# Mutating a minibinder against a Phenylobacterium multi-ubiquitin domain-containing protein

The target was a multi-ubiquitin domain-containing protein from Phenylobacterium.

Target sequence: MEIEIMSQPDDVPHHPKPKTYEYFVDNVRYTTDQPALTGAQIKAKVPDWPAGYGLLLDPPGEHGEERLIADDEVVRFDEGHGHLHFTRVPPASYGG

Starting binder sequence: PSPREILRIMRRIIRILRRIYYRLIKRGLENSPLGRAVSRLIIYLRQNRFRLREFVKEYLRSQ

Predicted starting complex, target first:
């Protein structure tokens, strides 16, 4: 019986197919191998996250509005859109 | 111009700047002087647009 390992020397054994997702926070590129992260997890990846700052999801398309992402809110990266962009925004100075 | 018009204009400017910035990323120029300036302007406009929107919402709620 012939071993087929010789027929695939460079294509398979050391080149796994990782699924990675890119996103941006204040235009800085981040990557993850998870298809989804919570707002808290996204903030935790950013060094020196400013106290009280919110995570604003920029509109993904022409008609969407930006939206604040709650710490426990799940953000999916695997929905076939372009890369997601987030902006760090100060807390509202208008206290209620 | 009304606050709604200002918000709409800022959104349009931000979209244009993002398109420019993405081209700079593709060329490896995001850390060039131009890339840094465009990046800072996008962030500035996003933050100020968000503040204006929140201010208008709070003003209307307090009426």
């Amino acid at each position: 019986m012939e071993i087929e390992i010789m027929s695939q020397p460079d294509d398979v054994p050391h080149h796994p197919k990782p699924k990675t997702y890119e996103y941006f926070v204040d235009n800085v590129r981040y990557t993850t191998d998870q298809p989804a992260l919570t707002g808290a997890q996204i903030k935790a990846k950013v060094p020196d996250w400013p106290a009280g700052y919110g995570l604003l999801l920029d509109p993904p398309g022409e008609h969407g509005e930006e939206r604040l992402i709650a710490d426990d809110e799940v953000v999916r990266f695997d929905e076939g859109h372009g890369h997601l962009h987030f902006t760090r925004v100060p807390p509202a100075s208008y206290g209620g | 111009p009304s606050p709604r018009e200002i918000l709409r204009i800022m959104r349009r400017i931000i979209r244009i700047l993002r398109r420019i910035y993405y081209r700079l990323i593709k060329r490896g120029l995001e850390n060039s002087p131009l890339g840094r300036a465009v990046s800072r302007l996008i962030i500035y406009l996003r933050q100020n647009r968000f503040r204006l929107r929140e201010f208008v919402k709070e003003y209307l709620r307090s009426q």

All structures, and the effect of every mutation, were computed rather than measured.

## Helix 2 against the target's glutamates and hydrophobic patch

The first step was R53Y, in helix 2 of the binder. R53 had formed salt bridges with the target's E65 and E66 and rested against E66. The variant underperformed the parent sequence in silico by a wide margin. The binder shifted, Y53 settled against the target's S93, and binder R18 lost its hydrogen bond to target H85. A neutral ring probably could not replace a positive charge beside the glutamates.

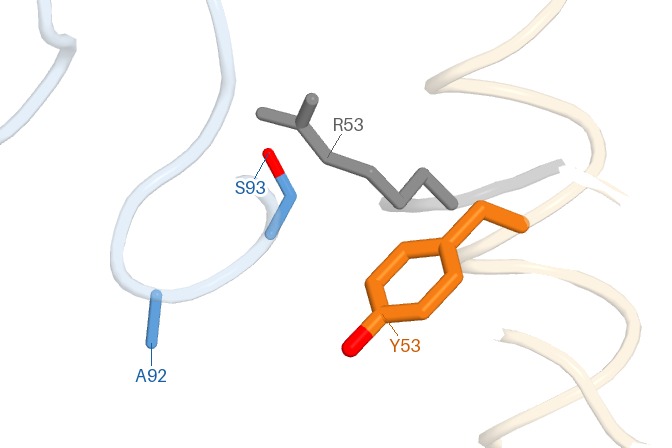
R53Y near the target's A92 and S93, with the old binder laid onto the new pose, the old side chain in gray, the new one in orange and target residues in blue. Throughout, dashed lines are the polar contacts of just the one model drawn; only those that persist from model to model count as bonds in the text.

F50H changed a phenylalanine that lay against the target's L56, L68 and V89. This variant also greatly underperformed, and it could not be placed on the target with confidence. Histidine is smaller and more polar, which likely suited this hydrophobic patch poorly.

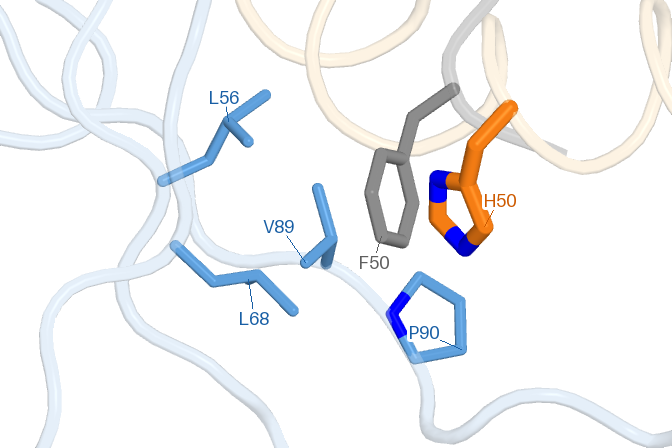
F50H laid onto the earlier design's pose, with the target's L56, L68, V89 and P90.

I25F/F50W enlarged that same phenylalanine along with I25, a helix 1 residue that only grazed the target's F24 and R29. The pair performed on a par with the parent sequence and was not kept. F25 leaned on target F24 and W50 covered the hydrophobic patch, but binder R49 and R53 lost their salt bridges to target E65. The patch seemed to have room for a larger ring, although gains and losses may have cancelled.

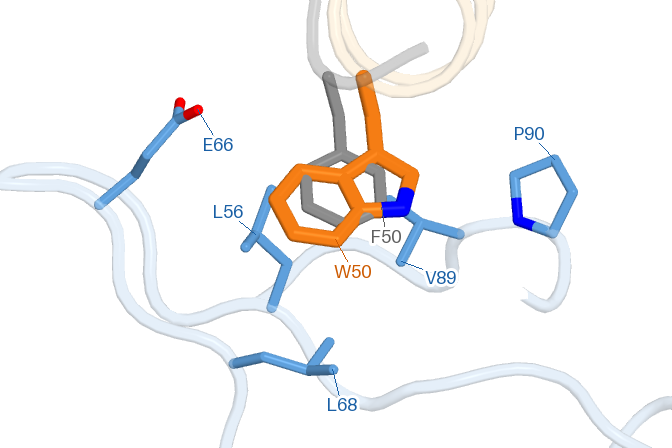
F50W with the target's L56, E66, L68, V89 and P90.

## Around the target's D58 and N27

Next came R18K/I43V. In helix 1, R18 had paired with the target's D58 while stacking on and hydrogen bonding to its H85; in helix 2, I43 had rested on target D26. The double mutant underperformed in silico. K18 kept the salt bridge but no longer engaged H85, while V43 still touched D26. Losing arginine's flat, hydrogen-bonding tip may have mattered, but so may trimming the isoleucine.

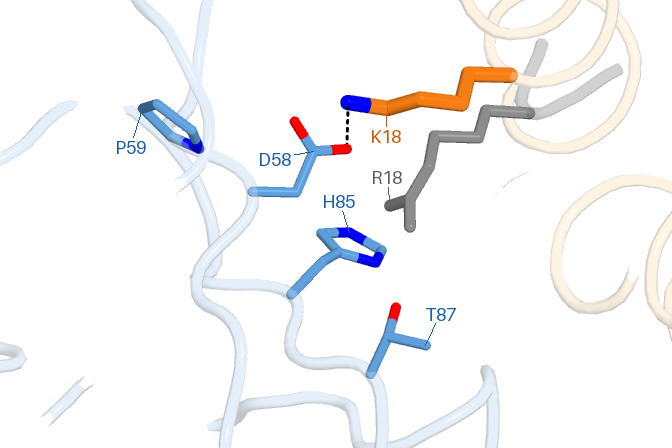
R18K with the target's D58, P59, H85 and T87.

R46Y/R53Y replaced two helix 2 arginines. R46 had lain against the target's D58 and T87 and formed salt bridges with D58 and E66, while R53 had paired with E65 and E66. This variant underperformed the parent sequence, though less severely than R53Y alone had. In a shifted pose, Y46 lay against target D58, E66 and T87 and hydrogen bonded to E66, whereas Y53 found no lasting partner. The loss of R53 could account for the decline, leaving the merit of Y46 uncertain.

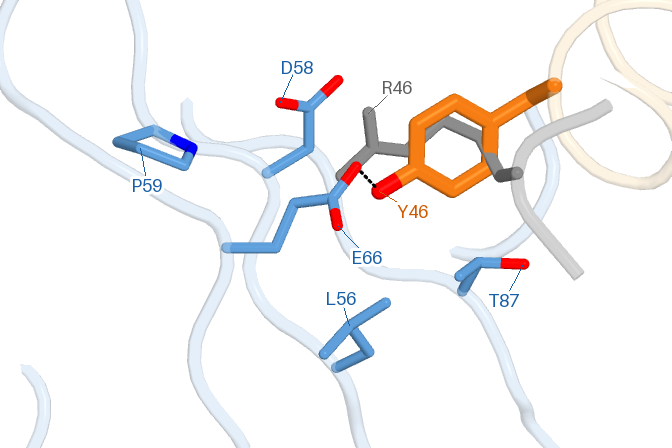
R46Y with the target's L56, D58, P59, E66 and T87.

S39Y altered a helix 2 serine that hydrogen bonded to the target's N27, partly through the backbone. The result was severe underperformance, with no reliable docking arrangement. Such close hydrogen bonding probably left too little space for a tyrosine ring.

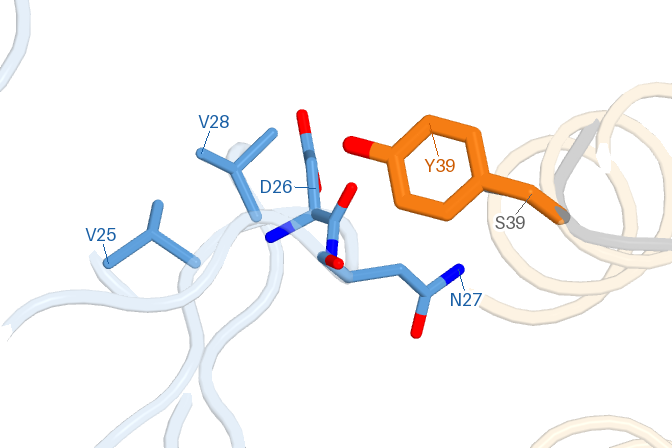
S39Y laid onto the earlier design's pose, with the target's V25, D26, N27 and V28.

## Beside the target's F24 and D26

I25M returned to the isoleucine that just brushed the target's F24 and R29. It outperformed the parent sequence in silico and was carried forward. M25 nestled against target F24, and binder R11 gained a hydrogen bond to the backbone of target G61. A long, flexible side chain may have reached the ring more comfortably than branched isoleucine. F25 had reached it too, but its effect could not be separated from that of F50W.

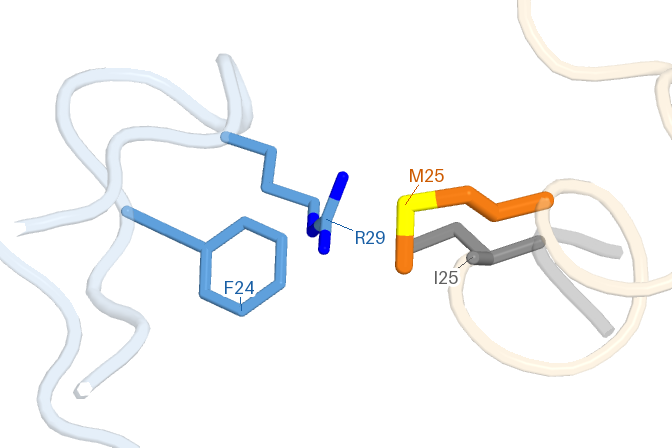
I25M with the target's F24 and R29.

On this new parent sequence, I43A shortened the side chain resting on the target's D26. The variant underperformed badly, and its position on the target became uncertain. Alanine presumably lacked the bulk to fill the space between the helix and this loop.

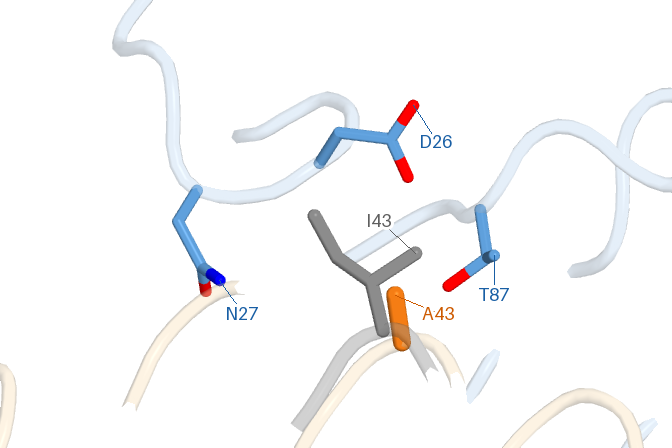
I43A with the target's D26, N27 and T87.

## The target's acidic stretch from D58 to E66

R11K changed a helix 1 arginine that, in the parent sequence, hydrogen bonded to the backbone of the target's G61, E62 and G64. Performance was essentially unchanged, so R11 stayed. K11 retained the bonds to E62 and G64 and touched target P59, although binder R15 lost its bond to G61. Either long, positive side chain appeared able to serve this loop.

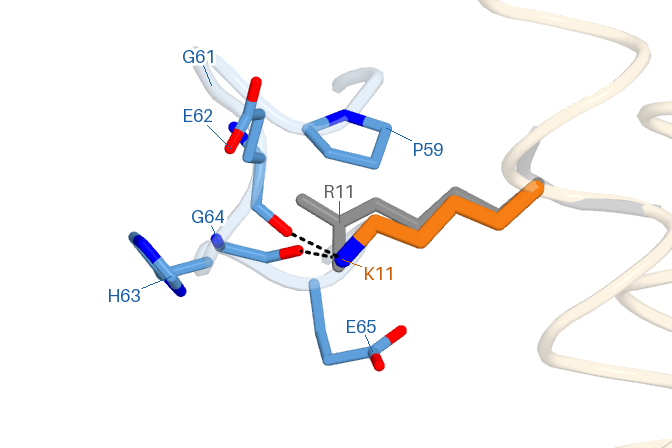
R11K with the target's loop from P59 to E65.

In the following step, R46Q replaced an arginine that now lay against the target's D58 and T87, with a salt bridge to the former and a hydrogen bond to the latter. The mutant outperformed in silico, making I25M/R46Q the parent sequence. Q46 fitted against target L56, D58 and T87. Binder R15 gained a salt bridge to D58 and a hydrogen bond to the backbone of P59, and binder I42 met target N27, while R11 gave up some of its loop bonds. The smaller, neutral side chain may have fitted more snugly while leaving D58 to the arginines of helix 1.

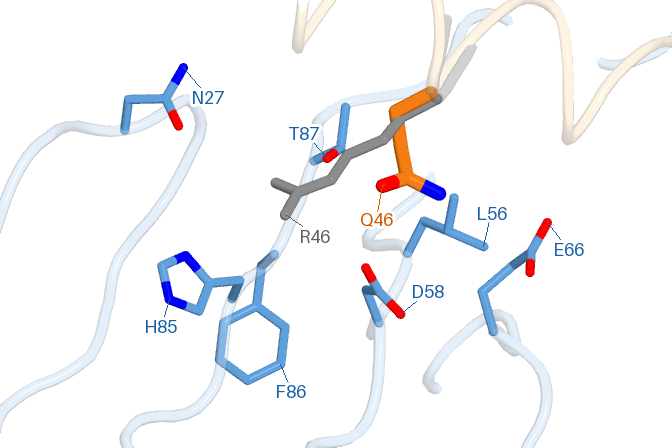
R46Q with target residues including L56, D58 and T87.

R15Q/E54L combined mutations in both helices. R15 had paired with the target's D58 and bonded to the backbone of P59 and G61, whereas E54 had no consistent partner. The variant roughly matched the parent sequence and was set aside. Q15 kept only the G61 bond, while binder L54 and F50 both reached the target's Y94. The added packing may have offset the lost salt bridge.

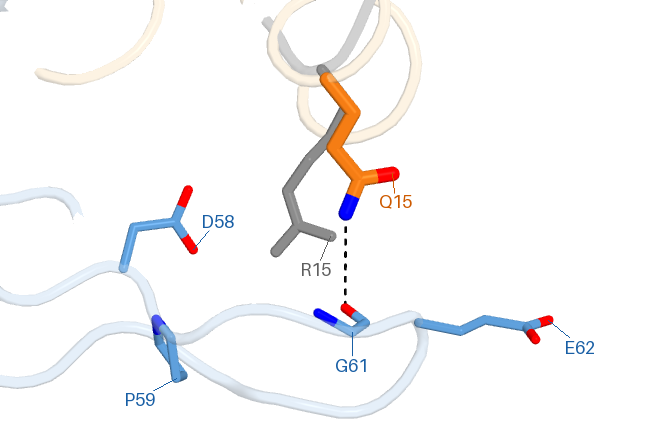
R15Q with the target's D58, P59, G61 and E62.

R49Q removed the charge from a helix 2 residue that formed salt bridges with the target's E65 and E66. It underperformed the parent sequence by a long way. Q49 merely rested on E66, and binder R15 lost its pairing with target D58. Unlike position 46, this site seemed to depend on a positive charge.

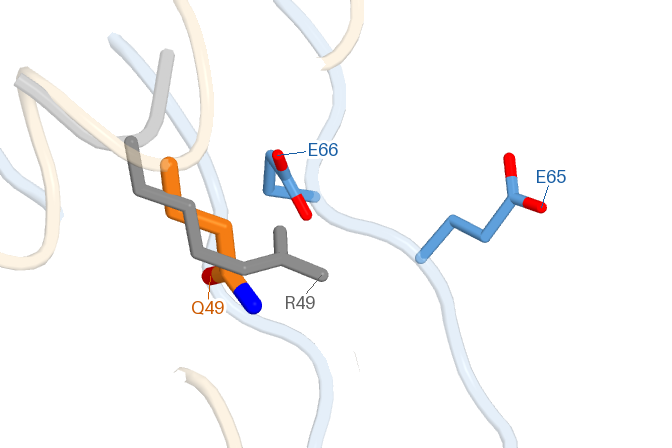
R49Q with the target's E65 and E66.

R49K put lysine in place of the same arginine, the partner of target E65 and E66. In silico it was about level with the parent sequence, which was retained. K49 formed a salt bridge with E66 alone. Taken with R49Q, this suggested that the charge mattered more than reaching both glutamates.

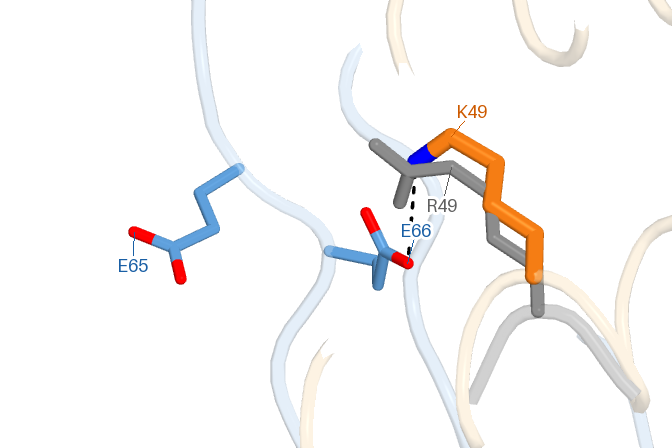
R49K with the target's E65 and E66.

## Loop contacts along both helices

Q47R/R53L changed two helix 2 residues. Q47 had hydrogen bonded to the backbone of the target's R88, and R53 had held target E66 through a salt bridge and a backbone hydrogen bond. The pair underperformed heavily. R47 kept the backbone bond and paired with target D26, though it sat near the like charge of R88. L53 made no persistent contact, and binder F50 slipped off target L56 and L68. Losing R53 was a plausible cause, given R53Y, but this step alone could not clear R47.

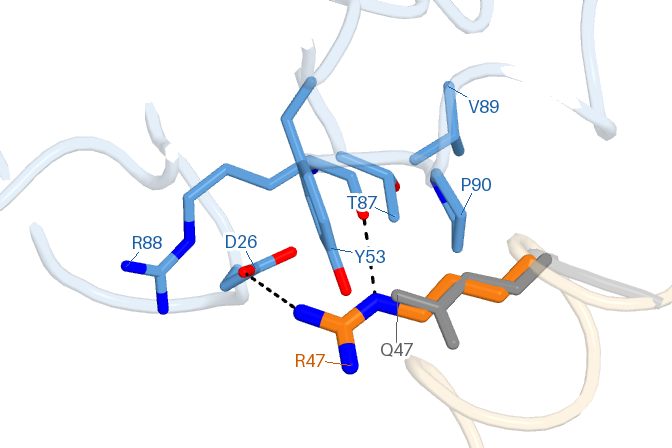
Q47R with target residues including D26, R88 and P90.

I43E placed a carboxylate where isoleucine had rested on the target's D26. Large underperformance followed. E43 made no stable contact and the binder moved, with Q46 leaving target L56 and T87 and Q47 leaving the backbone of target R88. Repulsion from D26, together with lost nonpolar packing, was the likely reason.

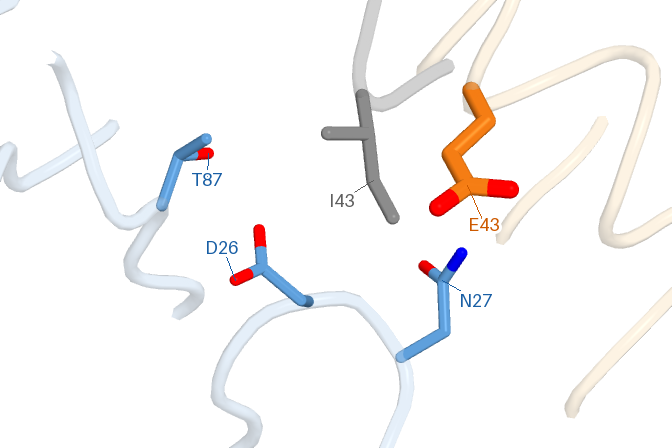
I43E with the target's D26, N27 and T87.

R11H revisited an arginine that by now paired with the target's D58 and bonded to the backbone of G64. The mutant underperformed the parent sequence. H11 touched target P59 and bonded to the backbone of G61 and E62, but neither it nor binder R15 held a salt bridge with D58. Shorter and mostly neutral, histidine probably complemented this acidic region less well than arginine or lysine.

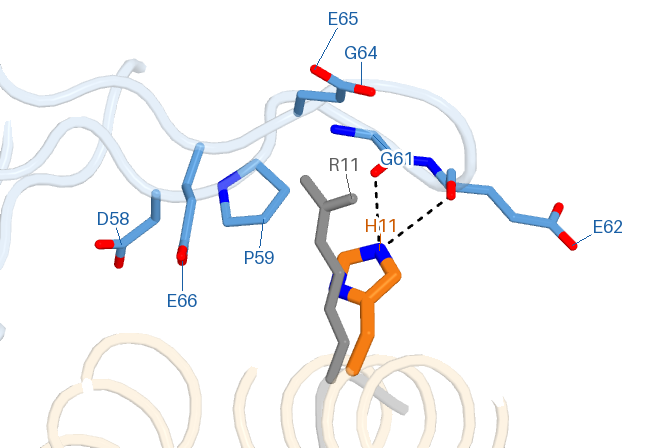
R11H with the target's D58, P59, G61, E62 and G64.

Y21F/Q47R changed a helix 1 tyrosine lying against the target's N27 and the glutamine bonded to the backbone of target R88. Together they outperformed the parent sequence in silico, and both were kept. F21 remained on N27, which binder S39 now also packed against. R47 kept the backbone bond, paired with target D26 and touched P90, despite the nearby charge of R88. The new salt bridge may have helped, but neither mutation was tested alone. The contrast with Q47R/R53L pointed further toward R53L as that pair's weakness.

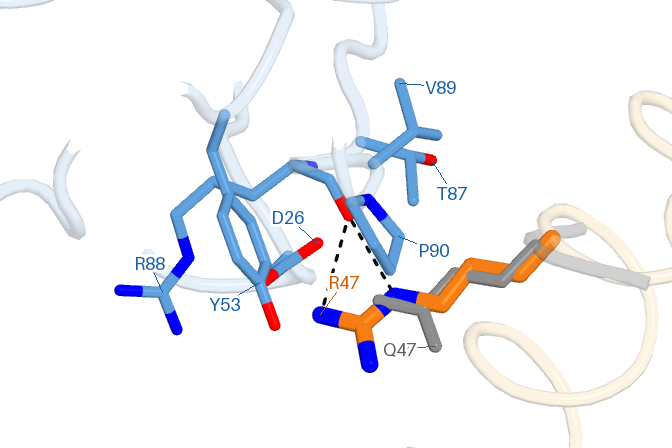
Q47R with the target's D26, Y53, T87, R88, V89 and P90.

F21L then exchanged the ring lying against the target's N27 for an aliphatic side chain. It made no appreciable difference in silico, and F21 stayed. L21 also rested on N27, suggesting that this contact did not require an aromatic ring.

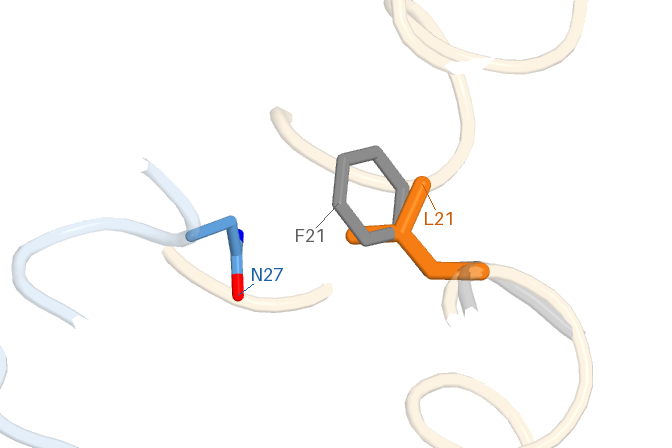
F21L with the target's N27.

## What this target wants from a binder

The best design overall carried Y21F/I25M/R46Q/Q47R. It far outperformed the starting binder in silico, and its interface was predicted with confidence.

Final binder sequence: PSPREILRIMRRIIRILRRIFYRLMKRGLENSPLGRAVSRLIIYLQRNRFRLREFVKEYLRSQ

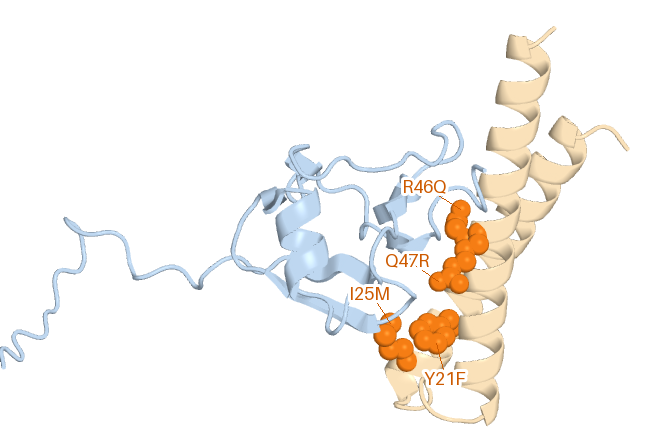
The whole final complex, with the target in pale blue, the binder in pale orange and the side chains that differ from the start as orange spheres.

The predictions favored positive charge facing the target's E65 and E66: arginine or lysine at binder position 49, and arginine at 53. In helix 1 they favored arginine or lysine at 11, beside the acidic loop. R15 and R18 paired with target D58 in the best design, although neither was mutated alone. Charge was not preferred everywhere, since glutamine outperformed arginine at 46, against target L56, D58 and T87.

For packing, the predictions favored a large hydrophobic ring at binder position 50, over target L56, L68 and V89, along with isoleucine at 43 against D26 and methionine at 25 against F24. Beside target N27, they preferred the small serine at 39 and accepted phenylalanine or leucine at 21. Arginine at 47, reaching target D26 and the backbone of R88, was favored in combination with Y21F.

The changes to avoid, by these predictions, were neutral replacements at binder positions 49 and 53, histidine at 11 or 50, a bulky ring at 39, and a very small or acidic side chain at 43.